The target is a DUF2478 domain-containing protein from Castellaniella.

Target sequence: MITLPIAAIVHDHEDGADALMRAFAERQSRAGLDVRGLVTEPGGEEAGRSRRRLRDVRTGESFEIFQDLGAGSRACCLDVFRLAAASAALRVAGNDRPDLVVVSRYGRQEAGGGGFAAEFLALMAESIPVLTIVAGEFLEDWRHFTGGLGVELPVDADLLNEWGARVCAMPARNRWMMA

Starting minibinder sequence: MRKYTAEELNEMLDEVKSEAEKQGNKDLKKATEIGKRLLKFMVENGKPDKFPSVAFFIFELRKDL

Backbone model:
Amino acid sequence: MITLPIAAIVHDHEDGADALMRAFAERQSRAGLDVRGLVTEPGGEEAGRSRRRLRDVRTGESFEIFQDLGAGSRACCLDVFRLAAASAALRVAGNDRPDLVVVSRYGRQEAGGGGFAAEFLALMAESIPVLTIVAGEFLEDWRHFTGGLGVELPVDADLLNEWGARVCAMPARNRWMMA
Amino acid sequence: MRKYTAEELNEMLDEVKSEAEKQGNKDLKKATEIGKRLLKFMVENGKPDKFPSVAFFIFELRKDL
């Protein structure tokens, strides 16, 4: 059965998935590929669940994304504005048809049909290679979202680099959505 | 080049899904679901130029029947 050019680094609360994605995006960009998207900034997770920062890998622009901490209305409002800006950056990146897009996480918001779910679908519809990160608790949602045709990777640089070499070096005409 | 309508593509996906169910092929059944979601996205966003990509996807799925 075919696979879609979309992969997730799957983890169960392990450190290193965010750092692995950042290192991979940098490696691909230094190799001359047009890499776009959003990564989690170093230390952003240590700032607590209410203060999460994403960085645009191309422009360096940062987006402070606050997570919902229950009934805190101020945090919800900040998430809405910051999430909208981050979503727009992903849509703009996709329009340029890059070689690879990294998307910081597929998680609770995306499993519910929000967050970056629409942006994931837009990238998949254009057959643009996508890498994301999925915590084990959202793995079944991810599998439903991708129809079981996504690649699932452990937190392992060699396996990630192998996937990258296959999908990012392949001409667009050889991707699953080409005639 | 053959042009497909969204209705035709949905019918083709439903046919693959039905055959996958008869064979007990849960993986192929799941694969038809992402095809339908992508098609719905393309219709809702005015992207019929991507319908040939959906047709290709369906033909690749048929190889697993």

All structures and effects on binding described here are computed, and none has been tested by experiment.

## Positions 31 and 64

The first candidate changes the binder's alanine 31 to valine and aspartate 64 to glutamate, and is predicted to bind far more weakly than the start. Ala31, in helix 2, sits against the target's Leu149 and forms a backbone hydrogen bond with its Gly147. Asp64, in helix 3, touches target Met1. A branched valine may crowd the closely approaching backbones, but the candidate has no reliable bound structure, and the effects of the changes cannot be separated. The start remains the working design, on which the next candidate is built.

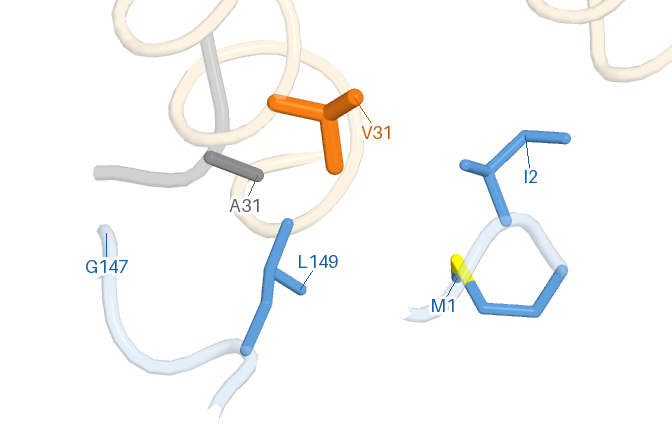
Alanine 31 (gray) to valine (orange), with target Met1, Ile2, Gly147 and Leu149 in blue. Here and below, any dashes link polar atoms that lie close in one sampled model; the discussion ignores those that don't recur across predictions.

## Leucine at 37

Changing arginine 37 to leucine also gives much weaker predicted binding. From helix 2, the arginine lies against target Phe145 and hydrogen-bonds to the backbone of His144 and Phe145. A leucine side chain cannot donate hydrogen bonds, which may be why this candidate finds no convincing place on the target.

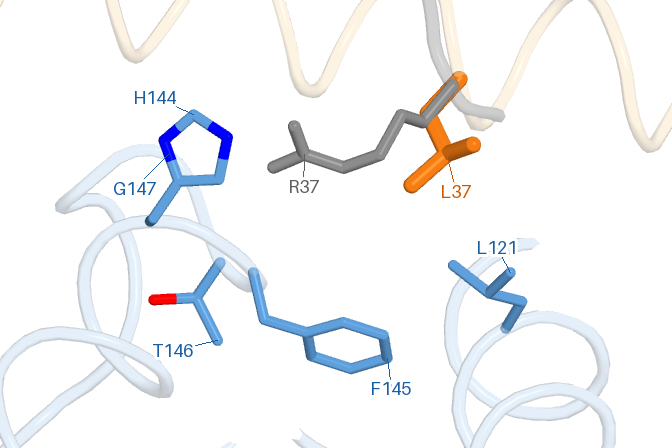
Arginine 37 to leucine, beside target Leu121 and His144 through Gly147.

## Positions 37 and 64

With arginine 37 changed to glutamine and aspartate 64 to tyrosine, the binder is again predicted to bind far more weakly. Glutamine can donate hydrogen bonds, but it is shorter than arginine and uncharged, so it may serve the target backbone poorly. Tyrosine meanwhile adds bulk near target Met1. Either could be responsible, and the modeled complex is too uncertain to say which.

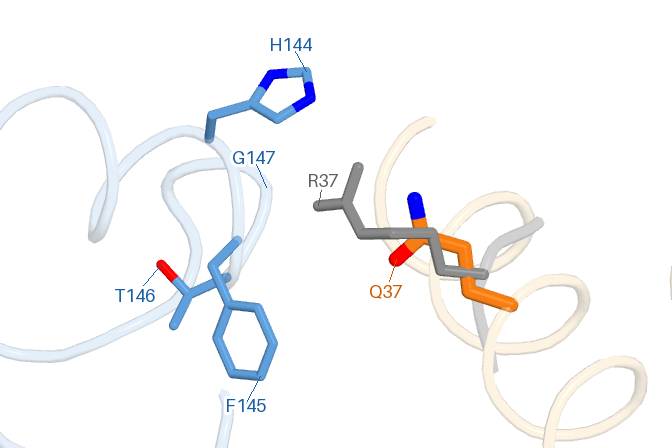
Arginine 37 to glutamine, with target His144 through Gly147.

## Tryptophan at 38

Leucine 38 to tryptophan sharply weakens predicted binding. This helix 2 leucine nestles among the target's Leu121, Met124, Ala125 and Trp176. Tryptophan is also hydrophobic, but its rigid double ring probably needs more room than the site offers. No dependable structure emerges to confirm a clash, and leucine stays.

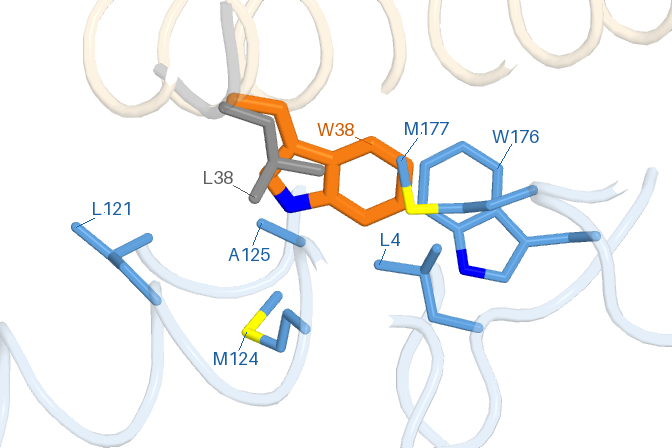
Leucine 38 to tryptophan, overlaid on the earlier pose, near target Leu121, Met124, Ala125 and Trp176.

## Arginine at 28

A candidate changing leucine 28 to arginine is predicted to bind much more weakly. Leu28, early in helix 2, rests against the target's Met1. Trading that nonpolar contact for a charged side chain is a plausible cost, though where the arginine would sit is unresolved.

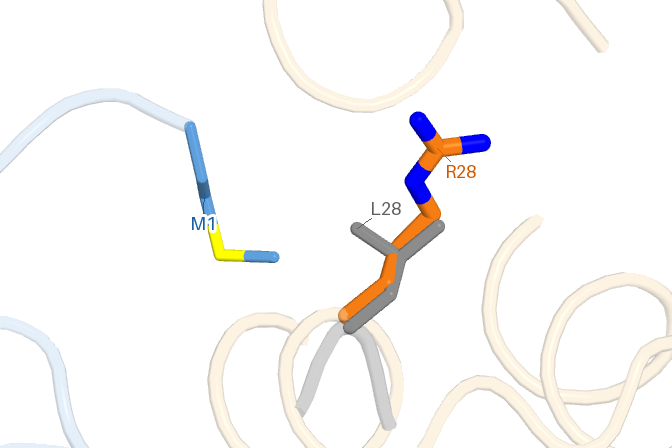
Leucine 28 to arginine, overlaid on the earlier pose, next to target Met1.

## Leucine at 60

In helix 3, changing glutamate 60 to leucine brings another large drop in predicted binding. Glu60 touches the target's Ile2, which would seem a good partner for leucine. Yet the candidate cannot be placed reliably on the target, and the original contact does not explain why. The working design is still the start.

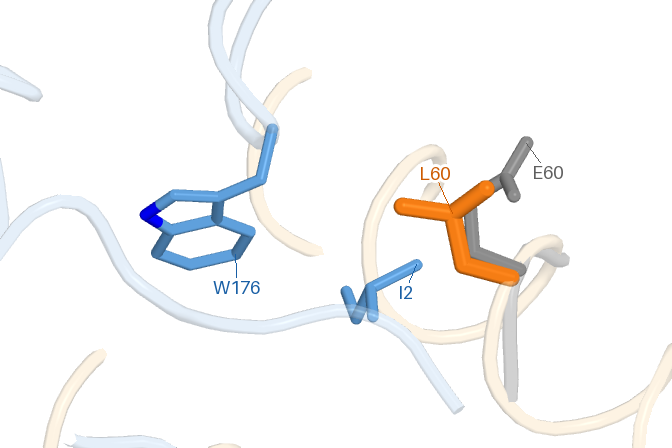
Glutamate 60 to leucine, overlaid on the earlier pose, with target Ile2 and Trp176.

## Leucine at 53

Changing serine 53 to leucine yields a candidate that is predicted to bind more tightly. The small, polar serine in helix 3 only grazes target Trp176, whereas leucine settles against both Trp176 and Met177. The gain likely comes from covering hydrophobic surface that serine is too short to reach. This candidate becomes the working design.

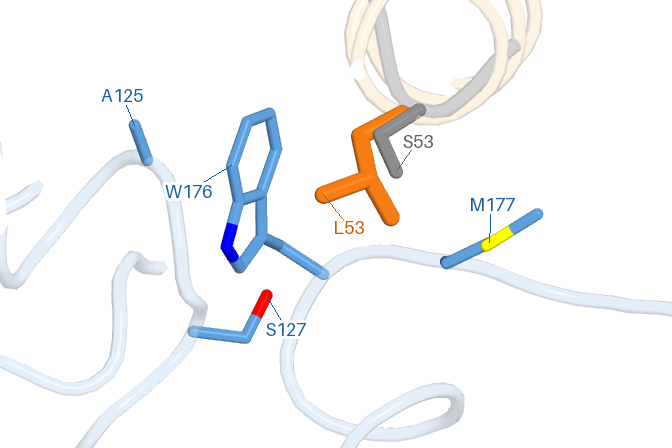
Serine 53 to leucine, with target Ala125, Ser127, Trp176 and Met177.

## Glutamine at 30

Lysine 30 to glutamine leaves predicted binding about the same. Both side chains lie against target Gly147 from helix 2. Glutamine adds a hydrogen bond to the backbone of target Arg143, and the binder's Arg37 picks up contact with target Leu121. A new hydrogen bond often just replaces one to water, which could explain the lack of benefit. The working design keeps lysine.

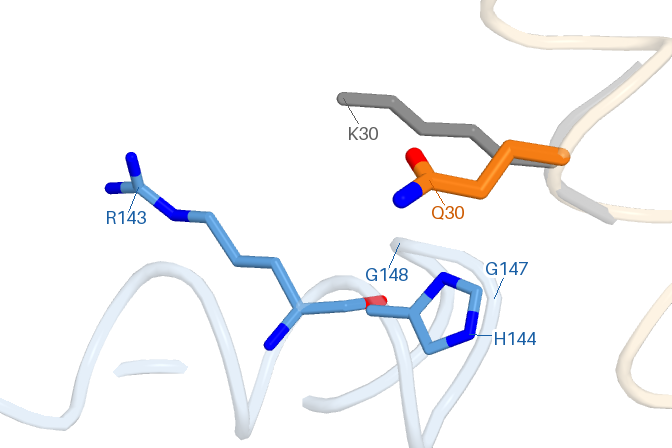
Lysine 30 to glutamine, near target Arg143, His144, Gly147 and Gly148.

## Glutamate at 37

Changing arginine 37 to glutamate makes predicted binding far weaker. In the working design, Arg37 hydrogen-bonds to target His144 itself as well as to the backbone of His144 and Phe145. Glutamate reverses the charge and cannot donate to backbone carbonyls, and no trustworthy complex results. Taken with the earlier candidates, this suggests that the site prefers a long, positively charged donor.

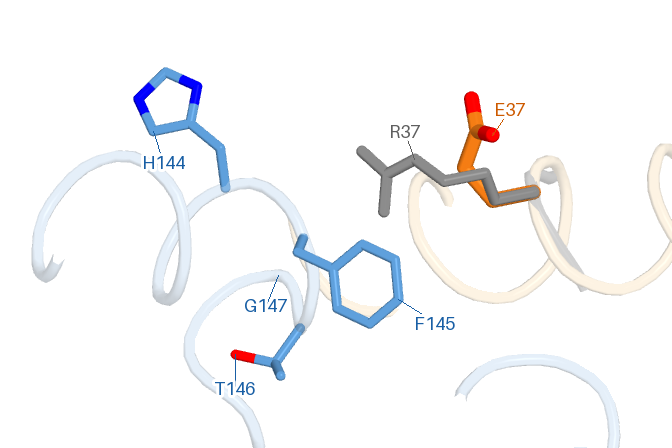
Arginine 37 to glutamate, beside target His144 through Gly147.

## Glutamate at 61

With leucine 61 changed to glutamate, the binder is expected to bind far more weakly. Leu61, in helix 3, only brushes target Ile2, so that contact hardly accounts for so large an effect. A charge may be unwelcome beside this nonpolar surface, or it may disturb the binder's own packing. The candidate's placement is too uncertain to tell.

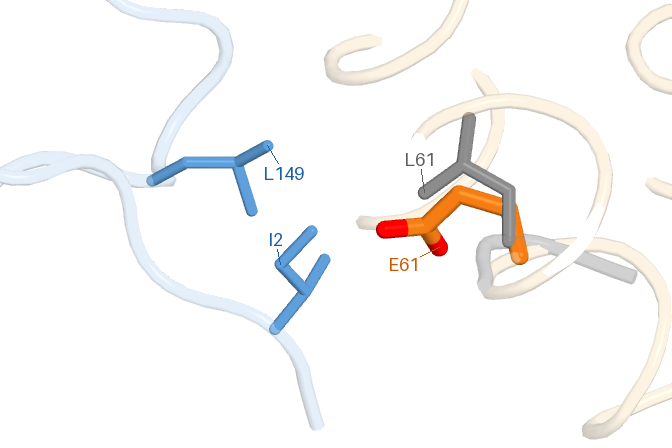
Leucine 61 to glutamate, overlaid on the earlier pose, with target Ile2 and Leu149.

## Glutamate at 31

Alanine 31 to glutamate likewise causes a steep fall in predicted binding. Alanine fits against target Leu149 while its backbone bonds to target Gly147. There is no reliable view of the glutamate at the interface, but limited room would fit both this result and the earlier valine candidate. Burying a charge could add to the cost.

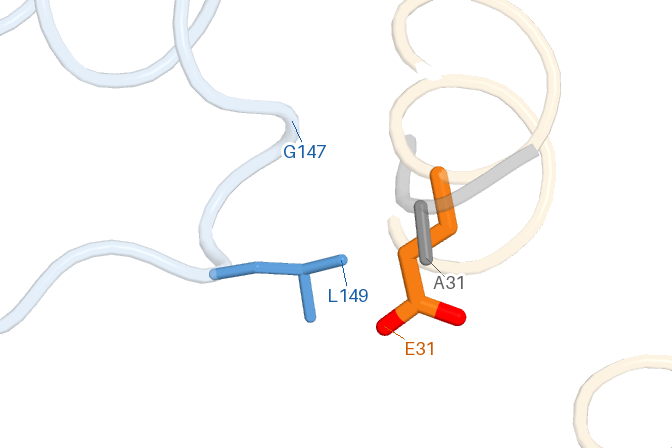
Alanine 31 to glutamate, next to target Gly147 and Leu149.

## Aspartate at 30

The candidate changing lysine 30 to aspartate is predicted to bind more weakly. Aspartate still touches target Gly147, but elsewhere the binder's Phe41 loses contact with target Leu121, and its Phe56 with target Trp176. A short, negative side chain may sit poorly near the target's backbone carbonyls and shift the binder. The working design still differs from the start only by Leu53.

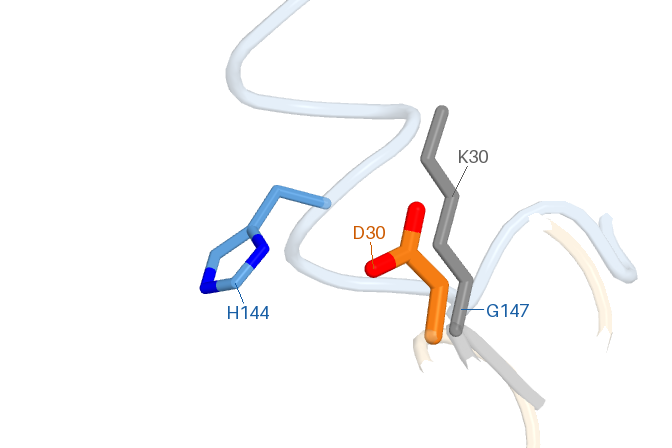
Lysine 30 to aspartate, with target His144 and Gly147.

## Leucine at 56

Changing phenylalanine 56 to leucine makes little difference to predicted binding. The helix 3 ring lies against target Trp176 and Met177, while leucine merely skims Met177. Other contacts appear, however: binder Leu38 meets target Leu121, binder Met42 meets target Trp176, and binder Glu60 meets target Met177. These may offset the loss. The change is not carried forward.

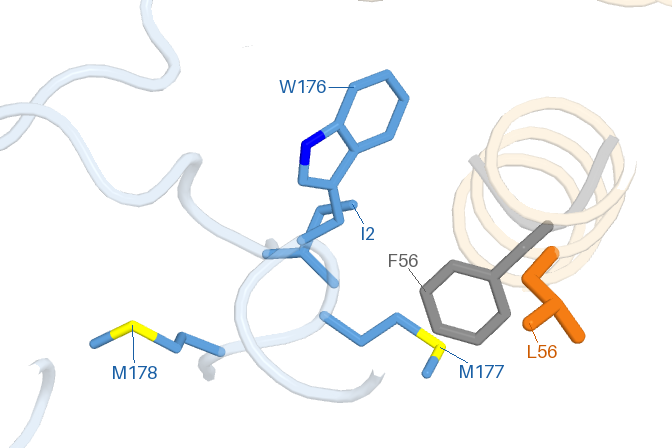
Phenylalanine 56 to leucine, near target Ile2, Trp176, Met177 and Met178.

## Leucine at 57

One position along, changing phenylalanine 57 to leucine gives a binder predicted to bind far more tightly. Phenylalanine contacts the target's Ile2, Leu4 and Leu149, whereas leucine rests on its Trp176. The binder's Arg37 also gains contact with target Leu121, and its Phe56 with target Ile2. The smaller side chain may let both helices seat more comfortably while keeping the position hydrophobic. Leu57 joins Leu53 in the working design.

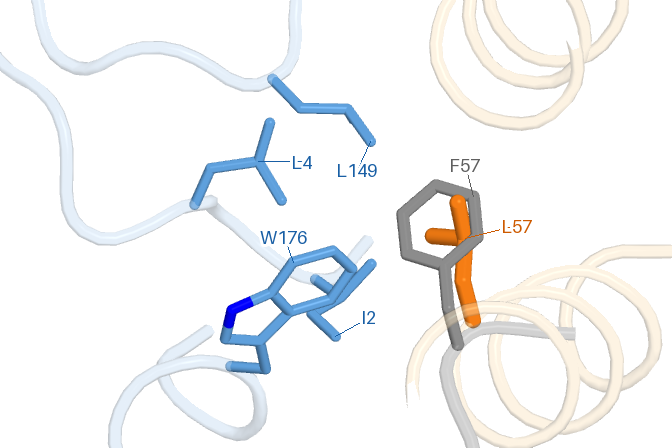
Phenylalanine 57 to leucine, with target Ile2, Leu4, Leu149 and Trp176.

## Positions 30 and 34

This candidate changes lysine 30 to methionine and isoleucine 34 to phenylalanine, both in helix 2, and is predicted to bind more tightly. Methionine keeps the contact with target Gly147 and extends along Arg143 and His144. Phenylalanine retains target Thr146 and Gly147, gives up Leu149, and reaches Leu4, Met124 and Trp176.

Elsewhere, the binder's Ala31 loses its backbone hydrogen bond to target Gly147, and its Leu57 takes over from Phe56 against target Ile2. Broader nonpolar packing seems to outweigh the lost bond, although neither change can be credited alone. Both enter the working design.

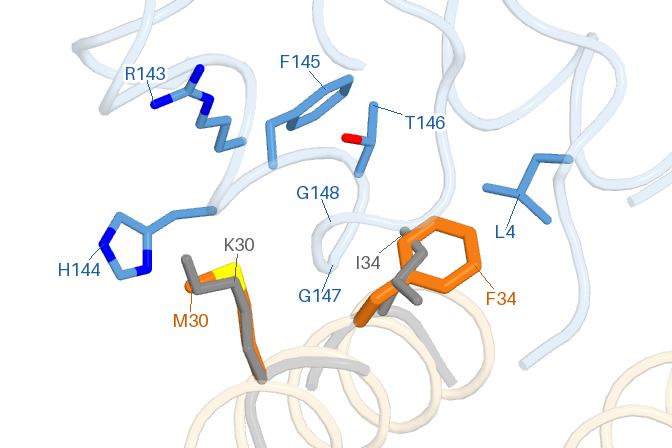
Lysine 30 to methionine and isoleucine 34 to phenylalanine, with target Leu4 and Arg143 through Gly148.

## Leucine at 50

Lysine 50 to leucine weakens predicted binding. The helix 3 lysine lies against target Glu126 and forms a salt bridge with it, despite the nearby positive charge of target Arg97. Leucine removes that repulsion and touches target Ala125, but it gives up the salt bridge, which appears to matter more. Lysine is retained.

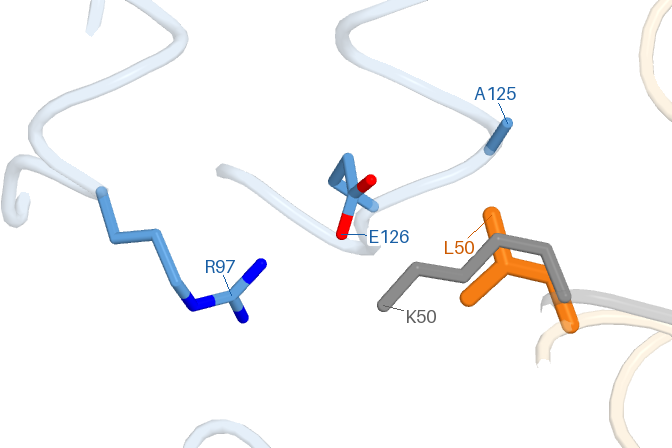
Lysine 50 to leucine, beside target Arg97, Ala125 and Glu126.

## Arginine at 50

With lysine 50 changed to arginine, the candidate is predicted to bind about as tightly as the working design. Arginine preserves the packing and salt bridge with target Glu126 and adds a hydrogen bond to the backbone of target Ala125, which the binder's Phe41 now also touches. The extra contacts bring no clear benefit, suggesting that positive charge is the main need here. The working design keeps lysine.

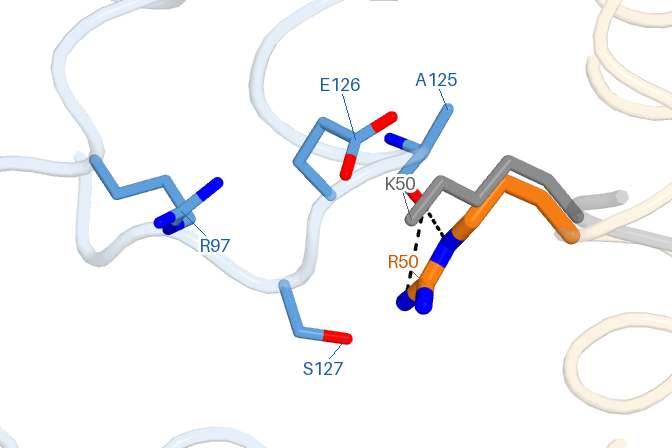
Lysine 50 to arginine, with target Arg97, Ala125, Glu126 and Ser127.

## What the predictions favor

The best design in the series carries Met30, Phe34, Leu53 and Leu57. It is predicted to bind far more tightly than the start, and its interface is modeled with confidence.

Final sequence: MRKYTAEELNEMLDEVKSEAEKQGNKDLKMATEFGKRLLKFMVENGKPDKFPLVAFLIFELRKDL

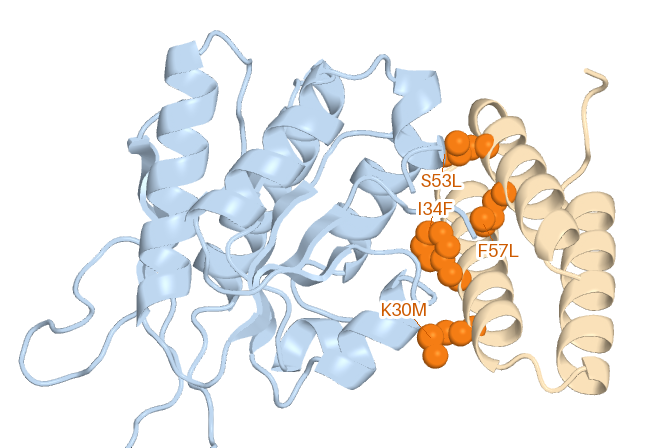
The final complex, with the target in pale blue, the binder in pale orange and the changed side chains as orange spheres.

The predictions favor a mostly hydrophobic face on helices 2 and 3, with side chains sized to each site. Leucine is preferred over serine at binder position 53 and over phenylalanine at 57, and both leucines meet target Trp176. Met30 and Phe34 are favored as a pair, covering the target around Gly147 and reaching its Leu4, Met124 and Trp176. Leucine suits positions 28, 38 and 61, alanine suits 31, and position 56 accepts either phenylalanine or leucine.

Alongside that face, the models favor arginine at binder position 37, donating hydrogen bonds to the target backbone at His144 and Phe145, and lysine or arginine at 50, pairing with target Glu126. They argue against arginine at 28, aspartate at 30, glutamate at 31, 37 or 61, and tryptophan at 38. Extra hydrophobicity is not favored everywhere, either: leucine in place of the binder's Arg37, Lys50 or Glu60 is predicted to weaken binding.